Side-chain swaps in a minibinder against a plasmid stabilization system protein

The target was a bacterial plasmid stabilization system protein, or possibly one domain of it. Its site consisted mostly of loops, with exposed aromatic and other nonpolar side chains lying among several arginines.

Target sequence: MKYSFHPEAEIEFIEAIEYYEERESGLGYDFAIEVYSAIERMIAFPKAWPIIEEDIRRSLVRRFPYGILYSAEKEGVCIVAVMHLHREPKYWKHRI

Starting design, an 83-residue helical minibinder: NEEERLEEALELLDEAKEIYDELKDAYPGLEAELKESFKLLLEEIGISELDEEELEEIESIEDIDDRRERVREIIERALRAAR

Structure prediction before any mutation:
């Protein structure tokens, strides 16, 4: 099973990495590790996270206040957003 | 391999505990979300010995740590049967 990023979600991921790295050297790397670990779990059990809107589910990230919004496809997962949990809940809807 | 898949499910439970312990004070809805995830995980695994009465029992467990441990017991039972 494989995964892909919506272009805007990939930008969010990179920007969050840069944000954390600016706060503390190495923290951006730690954030990236936790996001990839969440993606691994998502691929292993794509339906183990609740649907939050339409066909979109949200997986949580360890240590950081982020969720990864995705759709579970037969061939893998499509990542729609890398979202800070305090952000406006539906800002990503134009991507689907 | 079913054995490997069940072991991955146990790892997901362990990681869910870590997420809960770290974020619960900041995000009040987290507990309910994780409780639902435990049910969804069992459904996705498709344990043949698990019936609706046992699922309802799990949903009746209010404490998230107790619920997680009950789910772990069910997965470990399936793992023992697979070995």
């Amino acid at each position: 099973m494989k995964y892909s990023f919506h272009p805007e979600a990939e930008i969010e991921f990179i920007e969050a990495i840069e944000y954390y790295e600016e706060r503390e050297s190495g923290l951006g790397y730690d954030f990236a590790i936790e996001v990839y670990s969440a993606i691994e779990r998502m691929i292993a059990f794509p339906k183990a996270w609740p649907i939050i809107e339409e066909d979109i589910r949200r997986s949580l990230v360890r240590r950081f206040p982020y969720g990864i919004l995705y759709s579970a496809e037969k061939e893998g997962v499509c990542i729609v957003a890398v979202m800070h949990l305090h952000r406006e809940p539906k800002y990503w809807k134009h991507r689907i | 391999n079913e054995e490997e898949r069940l072991e991955e499910a146990l790892e997901l439970l362990d990681e869910a505990k870590e997420i809960y312990d770290e974020l619960k004070d900041a995000y009040p809805g987290l507990e309910a979300e994780l409780k639902e995830s435990f049910k969804l995980l069992l459904e996705e695994i498709g344990i043949s010995e698990l019936d609706e009465e046992e699922l309802e029992e799990i949903e009746s467990i209010e404490d998230i740590d107790d619920r997680r441990e009950r789910v772990r017991e069910i997965i470990e039972r399936a793992l023992r049967a697979a070995r």

The binder's first helix ran past target Phe45, Arg41, Arg62 and Arg63, while its second lay mainly along the target loop from Phe45 to Pro50. All structures and binding effects described here were computed rather than measured. Each trial applied one or more swaps to the running best binder.

Trial 1. Leu12→Phe was evaluated, and the verdict was a predicted gain. In the first helix, leucine had touched only target Phe45, whereas phenylalanine reached target Arg41, Ala48 and Trp49. The larger, flat side chain probably filled the space between these residues more completely. The swap was carried forward.

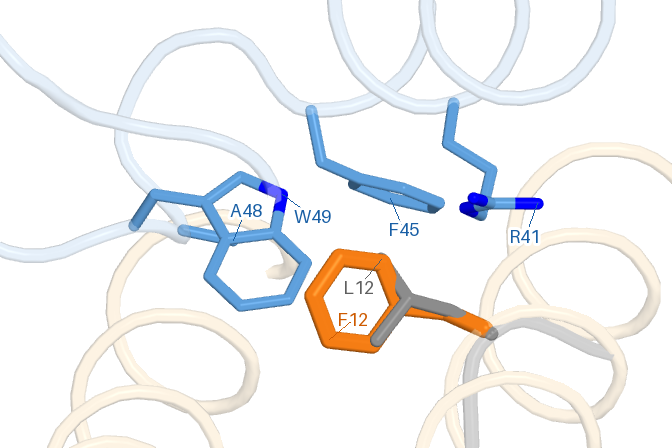
Leu12→Phe, with the old side chain in gray, the new one in orange, and target Arg41, Phe45, Ala48 and Trp49 in blue. Only one of the repeated predictions is pictured each time, with dashes for its possible hydrogen bonds; the text goes by what most predictions agree on, which may be fewer bonds.

Trial 2. The variant Phe12→Leu/Glu44→Asp had lower predicted affinity than the running best and was dropped. Leucine gave up target Ala48 and Trp49. In the second helix, the shorter aspartate kept a hydrogen bond to the backbone of target Lys47 but lost the one to Ala48. Undoing the first swap could explain the decline, so the aspartate's own cost remained uncertain.

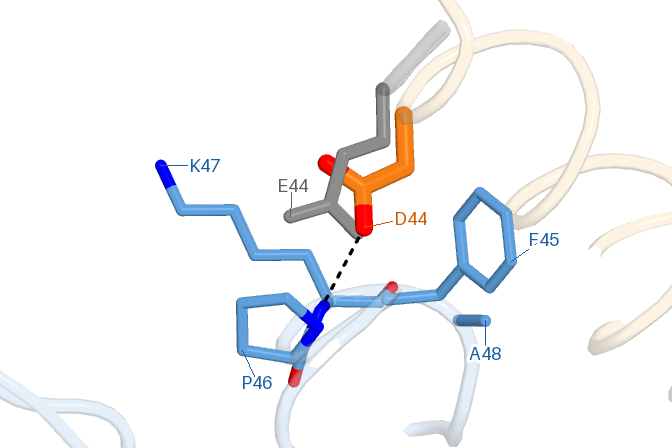
Glu44→Asp beside target Phe45, Pro46, Lys47 and Ala48.

Trial 3. The Leu41→Lys swap sharply reduced predicted affinity and was discarded. This second-helix leucine had rested against target Phe45 and Ala48, and the variant could not be placed reliably on the target. A likely reason was the cost of burying a charge against a nonpolar patch.

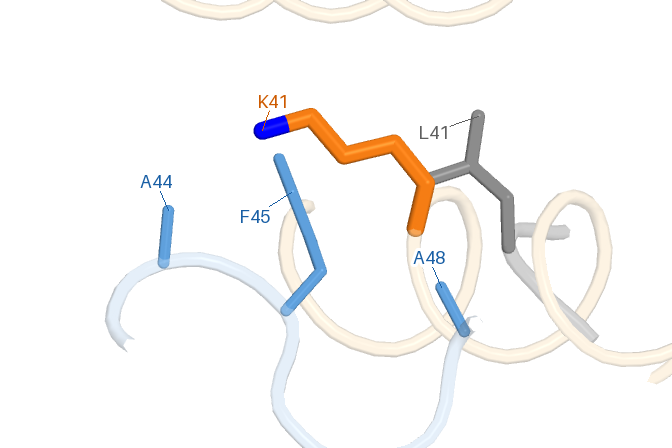
Leu41→Lys laid onto the earlier design's pose, near target Ala44, Phe45 and Ala48.

Trial 4. Arg5→Glu left the design about as good a binder in the prediction, and the running best stayed unchanged. Near the start of the first helix, glutamate still touched target Phe45 but lacked arginine's hydrogen bond to the backbone of target Ala44. That bond therefore seemed dispensable.

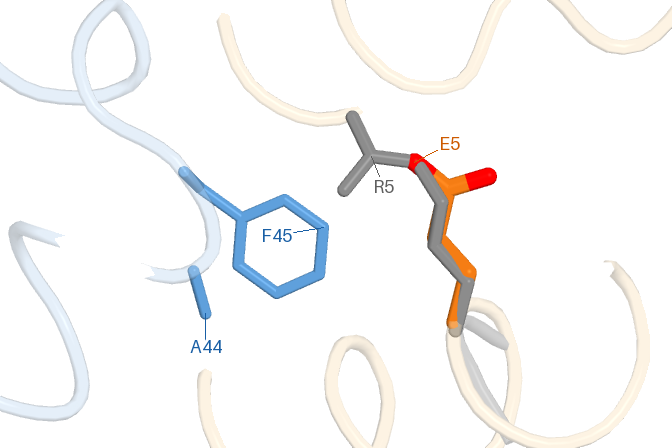
Arg5→Glu next to target Ala44 and Phe45.

Trial 5. When Glu15→Leu/Leu40→Ala/Leu41→Phe was applied, predicted binding fell steeply, and the swaps were dropped. Binder Glu15 had formed salt bridges with target Arg41 and Arg62, while the two leucines together covered target Phe45, Ala48, Trp49 and Pro50. No dependable complex emerged, so the effects of lost charge pairing and altered packing could not be separated.

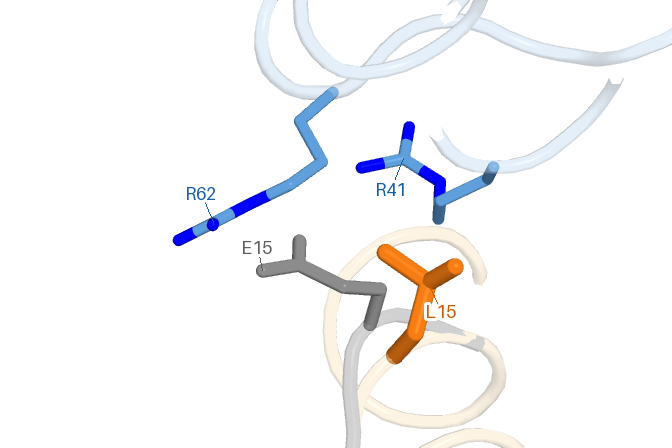
Glu15→Leu with target Arg41 and Arg62.

Trial 6. Glu44→Trp was predicted to weaken binding greatly and was not kept. Tryptophan lay against target Phe45, Pro46 and Lys47, but glutamate's hydrogen bonds to the backbone of target Lys47 and Ala48 disappeared. Binder Arg5 also lost its contacts. Extra surface apparently could not replace a carboxylate able to accept hydrogen bonds from this loop.

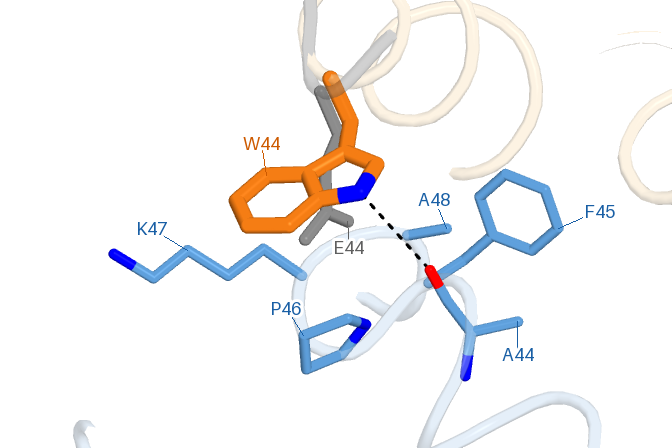
Glu44→Trp along the target stretch from Ala44 to Ala48.

Trial 7. For Phe12→Leu/Leu41→Phe, the verdict was a large predicted loss, and the pair was discarded. Binder position 12 again lost target Ala48 and Trp49. The new Phe41 kept leucine's partners, but binder Ser37 lost its hydrogen bond to target Ala48, and binder Leu40 left target Trp49. The bulkier ring may have nudged the second helix away, though it was not tested alone.

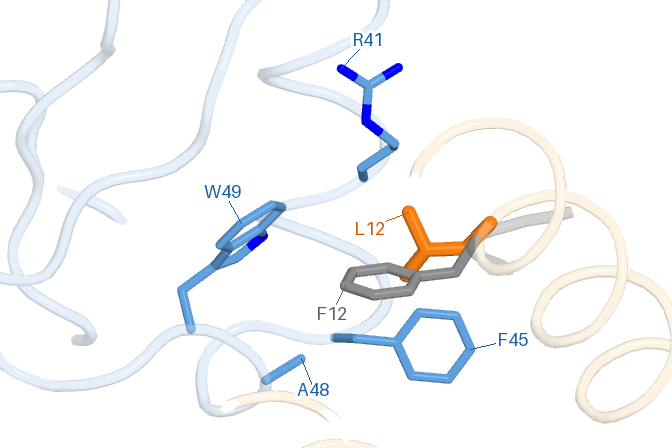
Phe12→Leu among target Arg41, Phe45, Ala48 and Trp49.

Trial 8. The variant Phe12→Ile/Leu23→Ile/Glu44→Arg had far lower predicted affinity and was set aside. It gave no trustworthy binding arrangement. Binder Leu23 had only grazed target Val61, so the likelier causes were removing the ring at position 12 and putting a positive charge beside target Lys47.

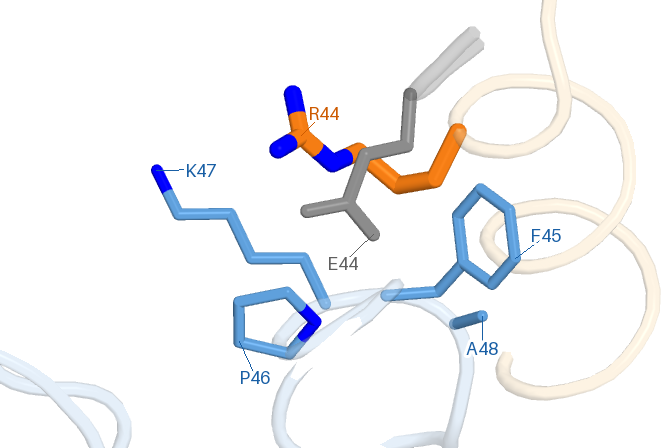
Glu44→Arg overlaid on the earlier design's pose, beside target Phe45, Pro46, Lys47 and Ala48.

Trial 9. The Glu15→Met/Glu33→Arg/Glu44→Asn swaps strongly reduced predicted affinity and were dropped. The three glutamates had respectively engaged target Arg41 and Arg62, target Arg58, and the target's loop backbone. The variant's placement was uncertain, but removing three acids and adding an arginine plausibly suited this positively charged site poorly.

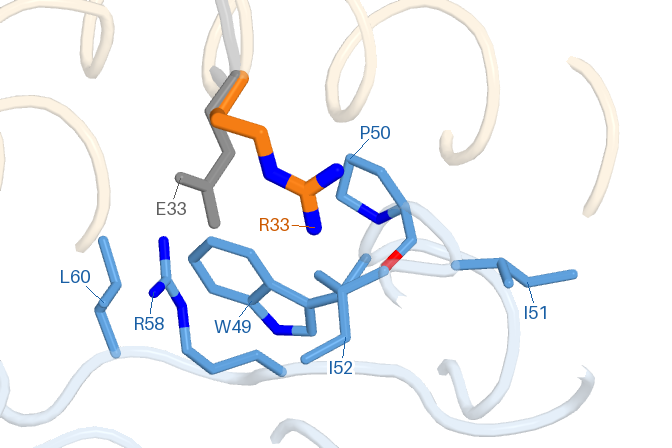
Glu33→Arg laid onto the earlier design's pose, near target Trp49, Pro50, Arg58 and Leu60.

Trial 10. Glu8→Thr/Glu22→Met/Leu30→Phe left predicted binding about equal and was not adopted. Threonine stayed against target Phe45. Methionine traded a hydrogen bond to the backbone of target Arg63 for packing against Arg63 and Phe64, and phenylalanine reached target Arg58, Leu60 and Leu85. The added packing may simply have offset the polar interactions given up.

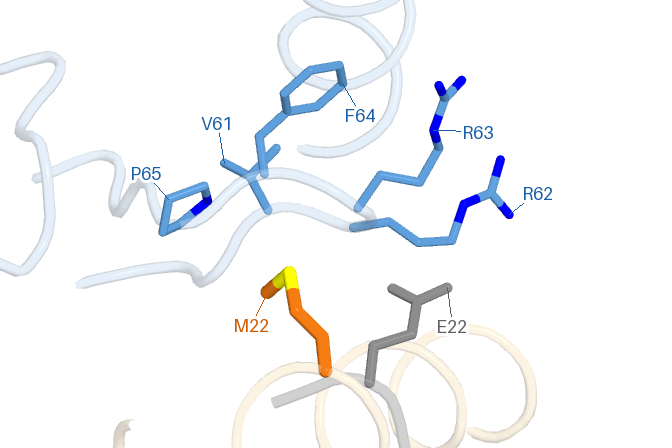
Glu22→Met along the target loop from Val61 to Pro65.

Trial 11. With Glu44→Tyr applied, predicted binding went down, and the swap was dropped. Like tryptophan, tyrosine touched target Phe45, Pro46 and Lys47 but made neither backbone hydrogen bond. The penalty was smaller, yet it again suggested that those bonds mattered more here than aromatic packing.

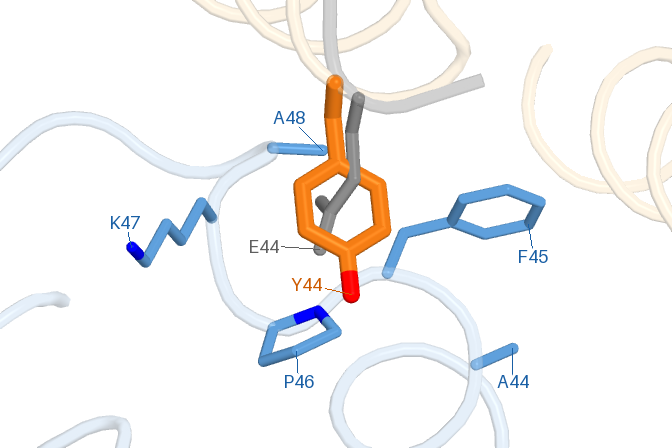
Glu44→Tyr beside the target stretch from Ala44 to Ala48.

Trial 12. Ile19→Val/Ser37→Phe/Leu40→Ala was predicted to leave binding roughly unchanged and was not kept. Valine retained target Leu60 and Arg62 and added Val61. Alanine lost target Trp49 and Pro50, while phenylalanine replaced serine's hydrogen bond with packing against target Ala48 and Trp49. The new ring may have made up for the smaller side chain one helical turn away.

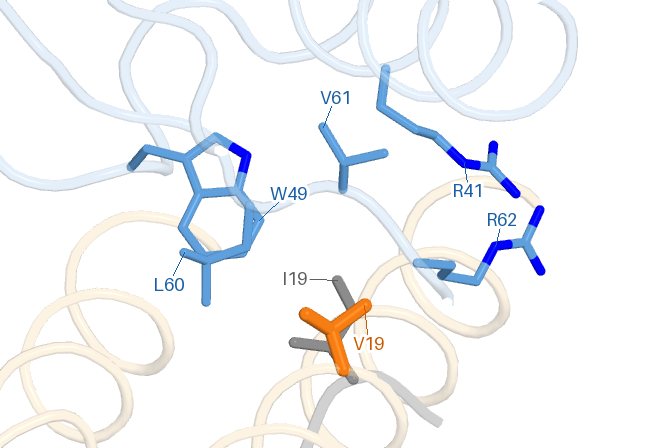
Ile19→Val with target Arg41, Trp49, Leu60, Val61 and Arg62.

Trial 13. Arg5→Glu/Leu34→Val/Ile74→Val was judged a predicted gain and became the running best. Binder Glu5 kept target Phae45, Val34 drew back from target Trp49, and position 74, in the fourth helix, had no consistent target contact before or after. Binder Ile19, Leu30 and Ser37 gained packing against target Val61, Leu60 and Trp49, respectively. Since Arg5→Glu alone had been neutral, one or both valines may have helped the helices settle, but the contacts did not establish the cause.

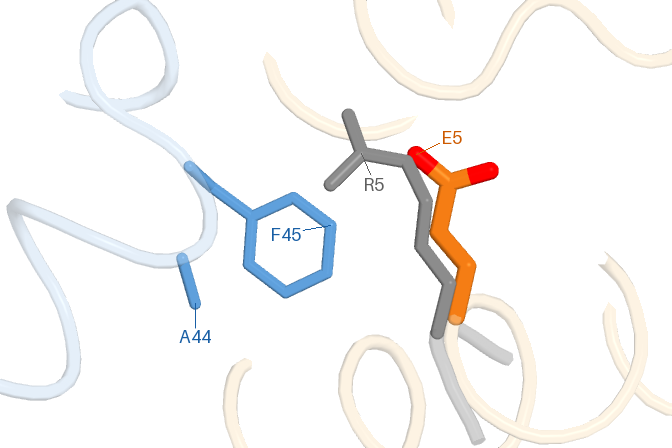
Arg5→Glu with target Ala44 and Phe45.

Trial 14. The variant Glu8→Ser/Phe12→Tyr had lower predicted affinity and was discarded. Serine still touched target Phe45. Tyrosine kept all of phenylalanine's partners and added hydrogen bonds to target Trp49 and the Ala48 backbone, so the contacts did not explain the decline. Burying a hydroxyl may have cost more than those bonds returned, or the lost charge at position 8 may have mattered.

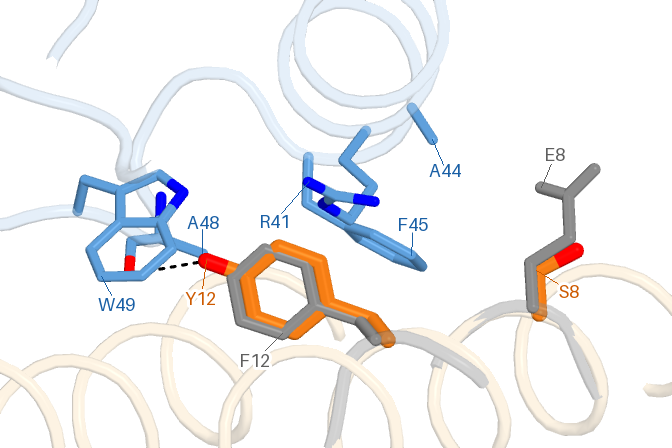
Glu8→Ser/Phe12→Tyr near target Arg41, Ala44, Phe45, Ala48 and Trp49.

Trial 15. The Phe12→Leu/Leu40→Ala swaps greatly reduced predicted affinity and were dropped. Leucine lost target Ala48 and Trp49, and alanine lost target Trp49 and Pro50. Both helices thus gave up contact with the same tryptophan, and unlike in trial 12, there was no new ring that might compensate.

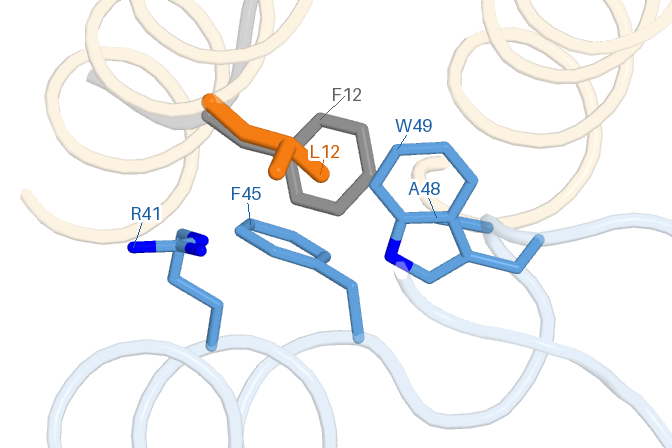
Phe12→Leu facing target Arg41, Phe45, Ala48 and Trp49.

Trial 16. Phe12→Ala/Glu22→Lys/Glu33→Leu left a much weaker predicted binder, which was set aside. No reliable complex was obtained. The swaps removed the ring against target Trp49, the acid bonded to the backbone of target Arg63, and the salt-bridge partner of target Arg58. Any of these could have contributed.

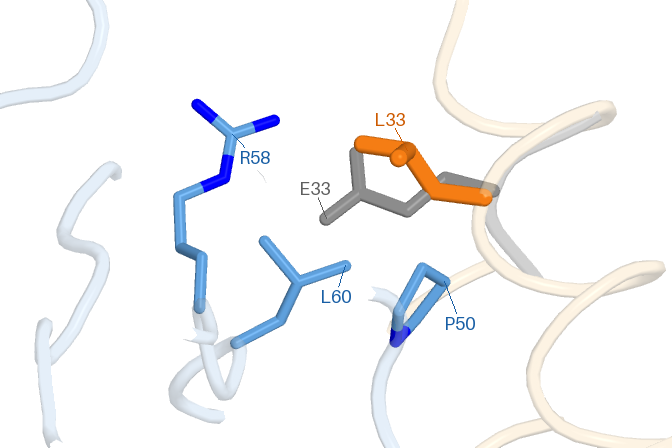
Glu33→Leu overlaid on the earlier design's pose, with target Pro50, Arg58 and Leu60.

Trial 17. When Phe12→Tyr/Leu40→Phe was applied, predicted binding dropped sharply, and the pair was not kept. Both original side chains had met target Ala48 and Trp49. Enlarging them together may have crowded that patch, although the variant had no credible pose in which to check this.

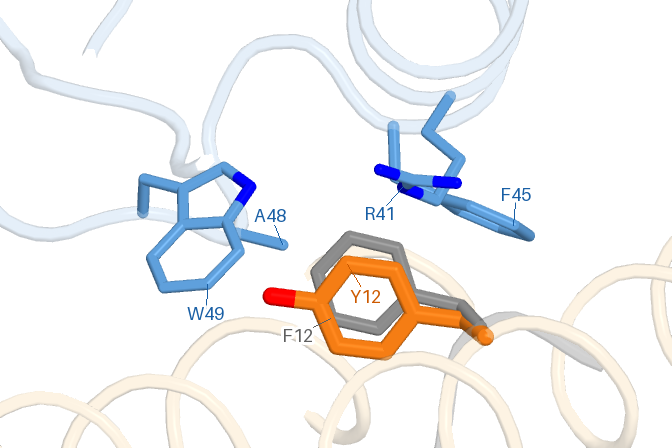
Phe12→Tyr among target Arg41, Phe45, Ala48 and Trp49.

Trial 18. Leu30→Ala/Leu40→Asn was predicted to strengthen binding, and both second-helix swaps were carried forward. Alanine only brushed target Leu60, where leucine had packed. Asparagine gave up target Trp49 and Pro50 but hydrogen-bonded to the Ala48 backbone. Meanwhile, binder Ile19 reached target Trp49, and binder Glu18 and Glu22 met target Arg62. The new bond and a small repositioning may both have helped, but neither swap was tested alone.

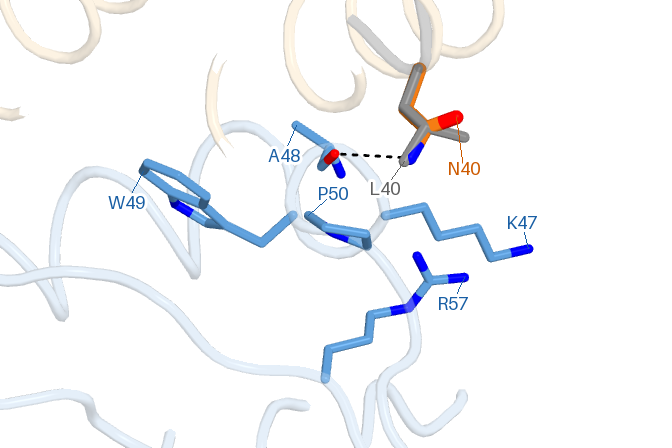
Leu40→Asn with target Lys47, Ala48, Trp49, Pro50 and Arg57.

Trial 19. For Leu23→Ser, the verdict was a predicted loss, and the swap was dropped. Late in the first helix, leucine had lightly touched target Leu60, Val61, Arg63, Phe64, Pro65 and Leu85, whereas serine made no lasting contact. Those glancing contacts probably added up to useful nonpolar coverage.

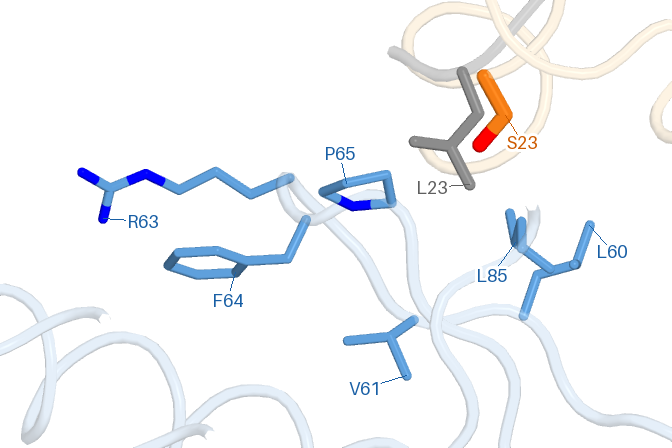
Leu23→Ser near target Leu60, Val61, Arg63, Phe64, Pro65 and Leu85.

The overall best was the design from trial 18, carrying Arg5→Glu/Leu12→Phe/Leu30→Ala/Leu34→Val/Leu40→Asn/Ile74→Val. It was predicted to bind far better than the starting design, with a confidently modelled interface.

Final design: NEEEELEEALEFLDEAKEIYDELKDAYPGAEAEVKESFKNLLEEIGISELDEEELEEIESIEDIDDRRERVREVIERALRAAR

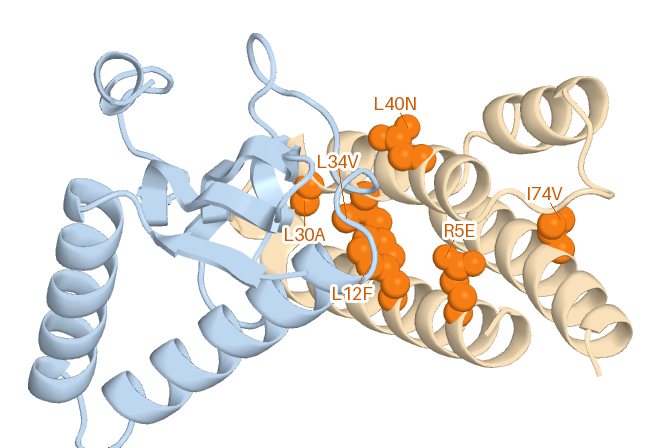
The whole final complex, with the target in pale blue, the binder in pale orange, and side chains that differ from the start as orange spheres.

The predictions favored a binder that covered target Phe45, Ala48 and Trp49 with closely fitting nonpolar side chains. Phenylalanine did best at binder position 12, supported by leucine at 41. Further along, isoleucine at 19 and leucine at 23 faced the area around target Leu60.

They also favored polar side chains that reached the target's loop backbone, most clearly glutamate at binder position 44. Asparagine at 40 did well in combination with alanine at 30. Binder Glu15, Glu22 and Glu33 paired with the target's arginines, although their replacements were tested only alongside other swaps. Binder position 5 accepted either charge.

The predictions argued against lysine at binder position 41, aromatic rings at 44 and serine at 23. Every variant that replaced binder Phe12 also fared worse, as did those that turned an interface glutamate into a basic residue. Added contacts alone did not ensure better predicted binding.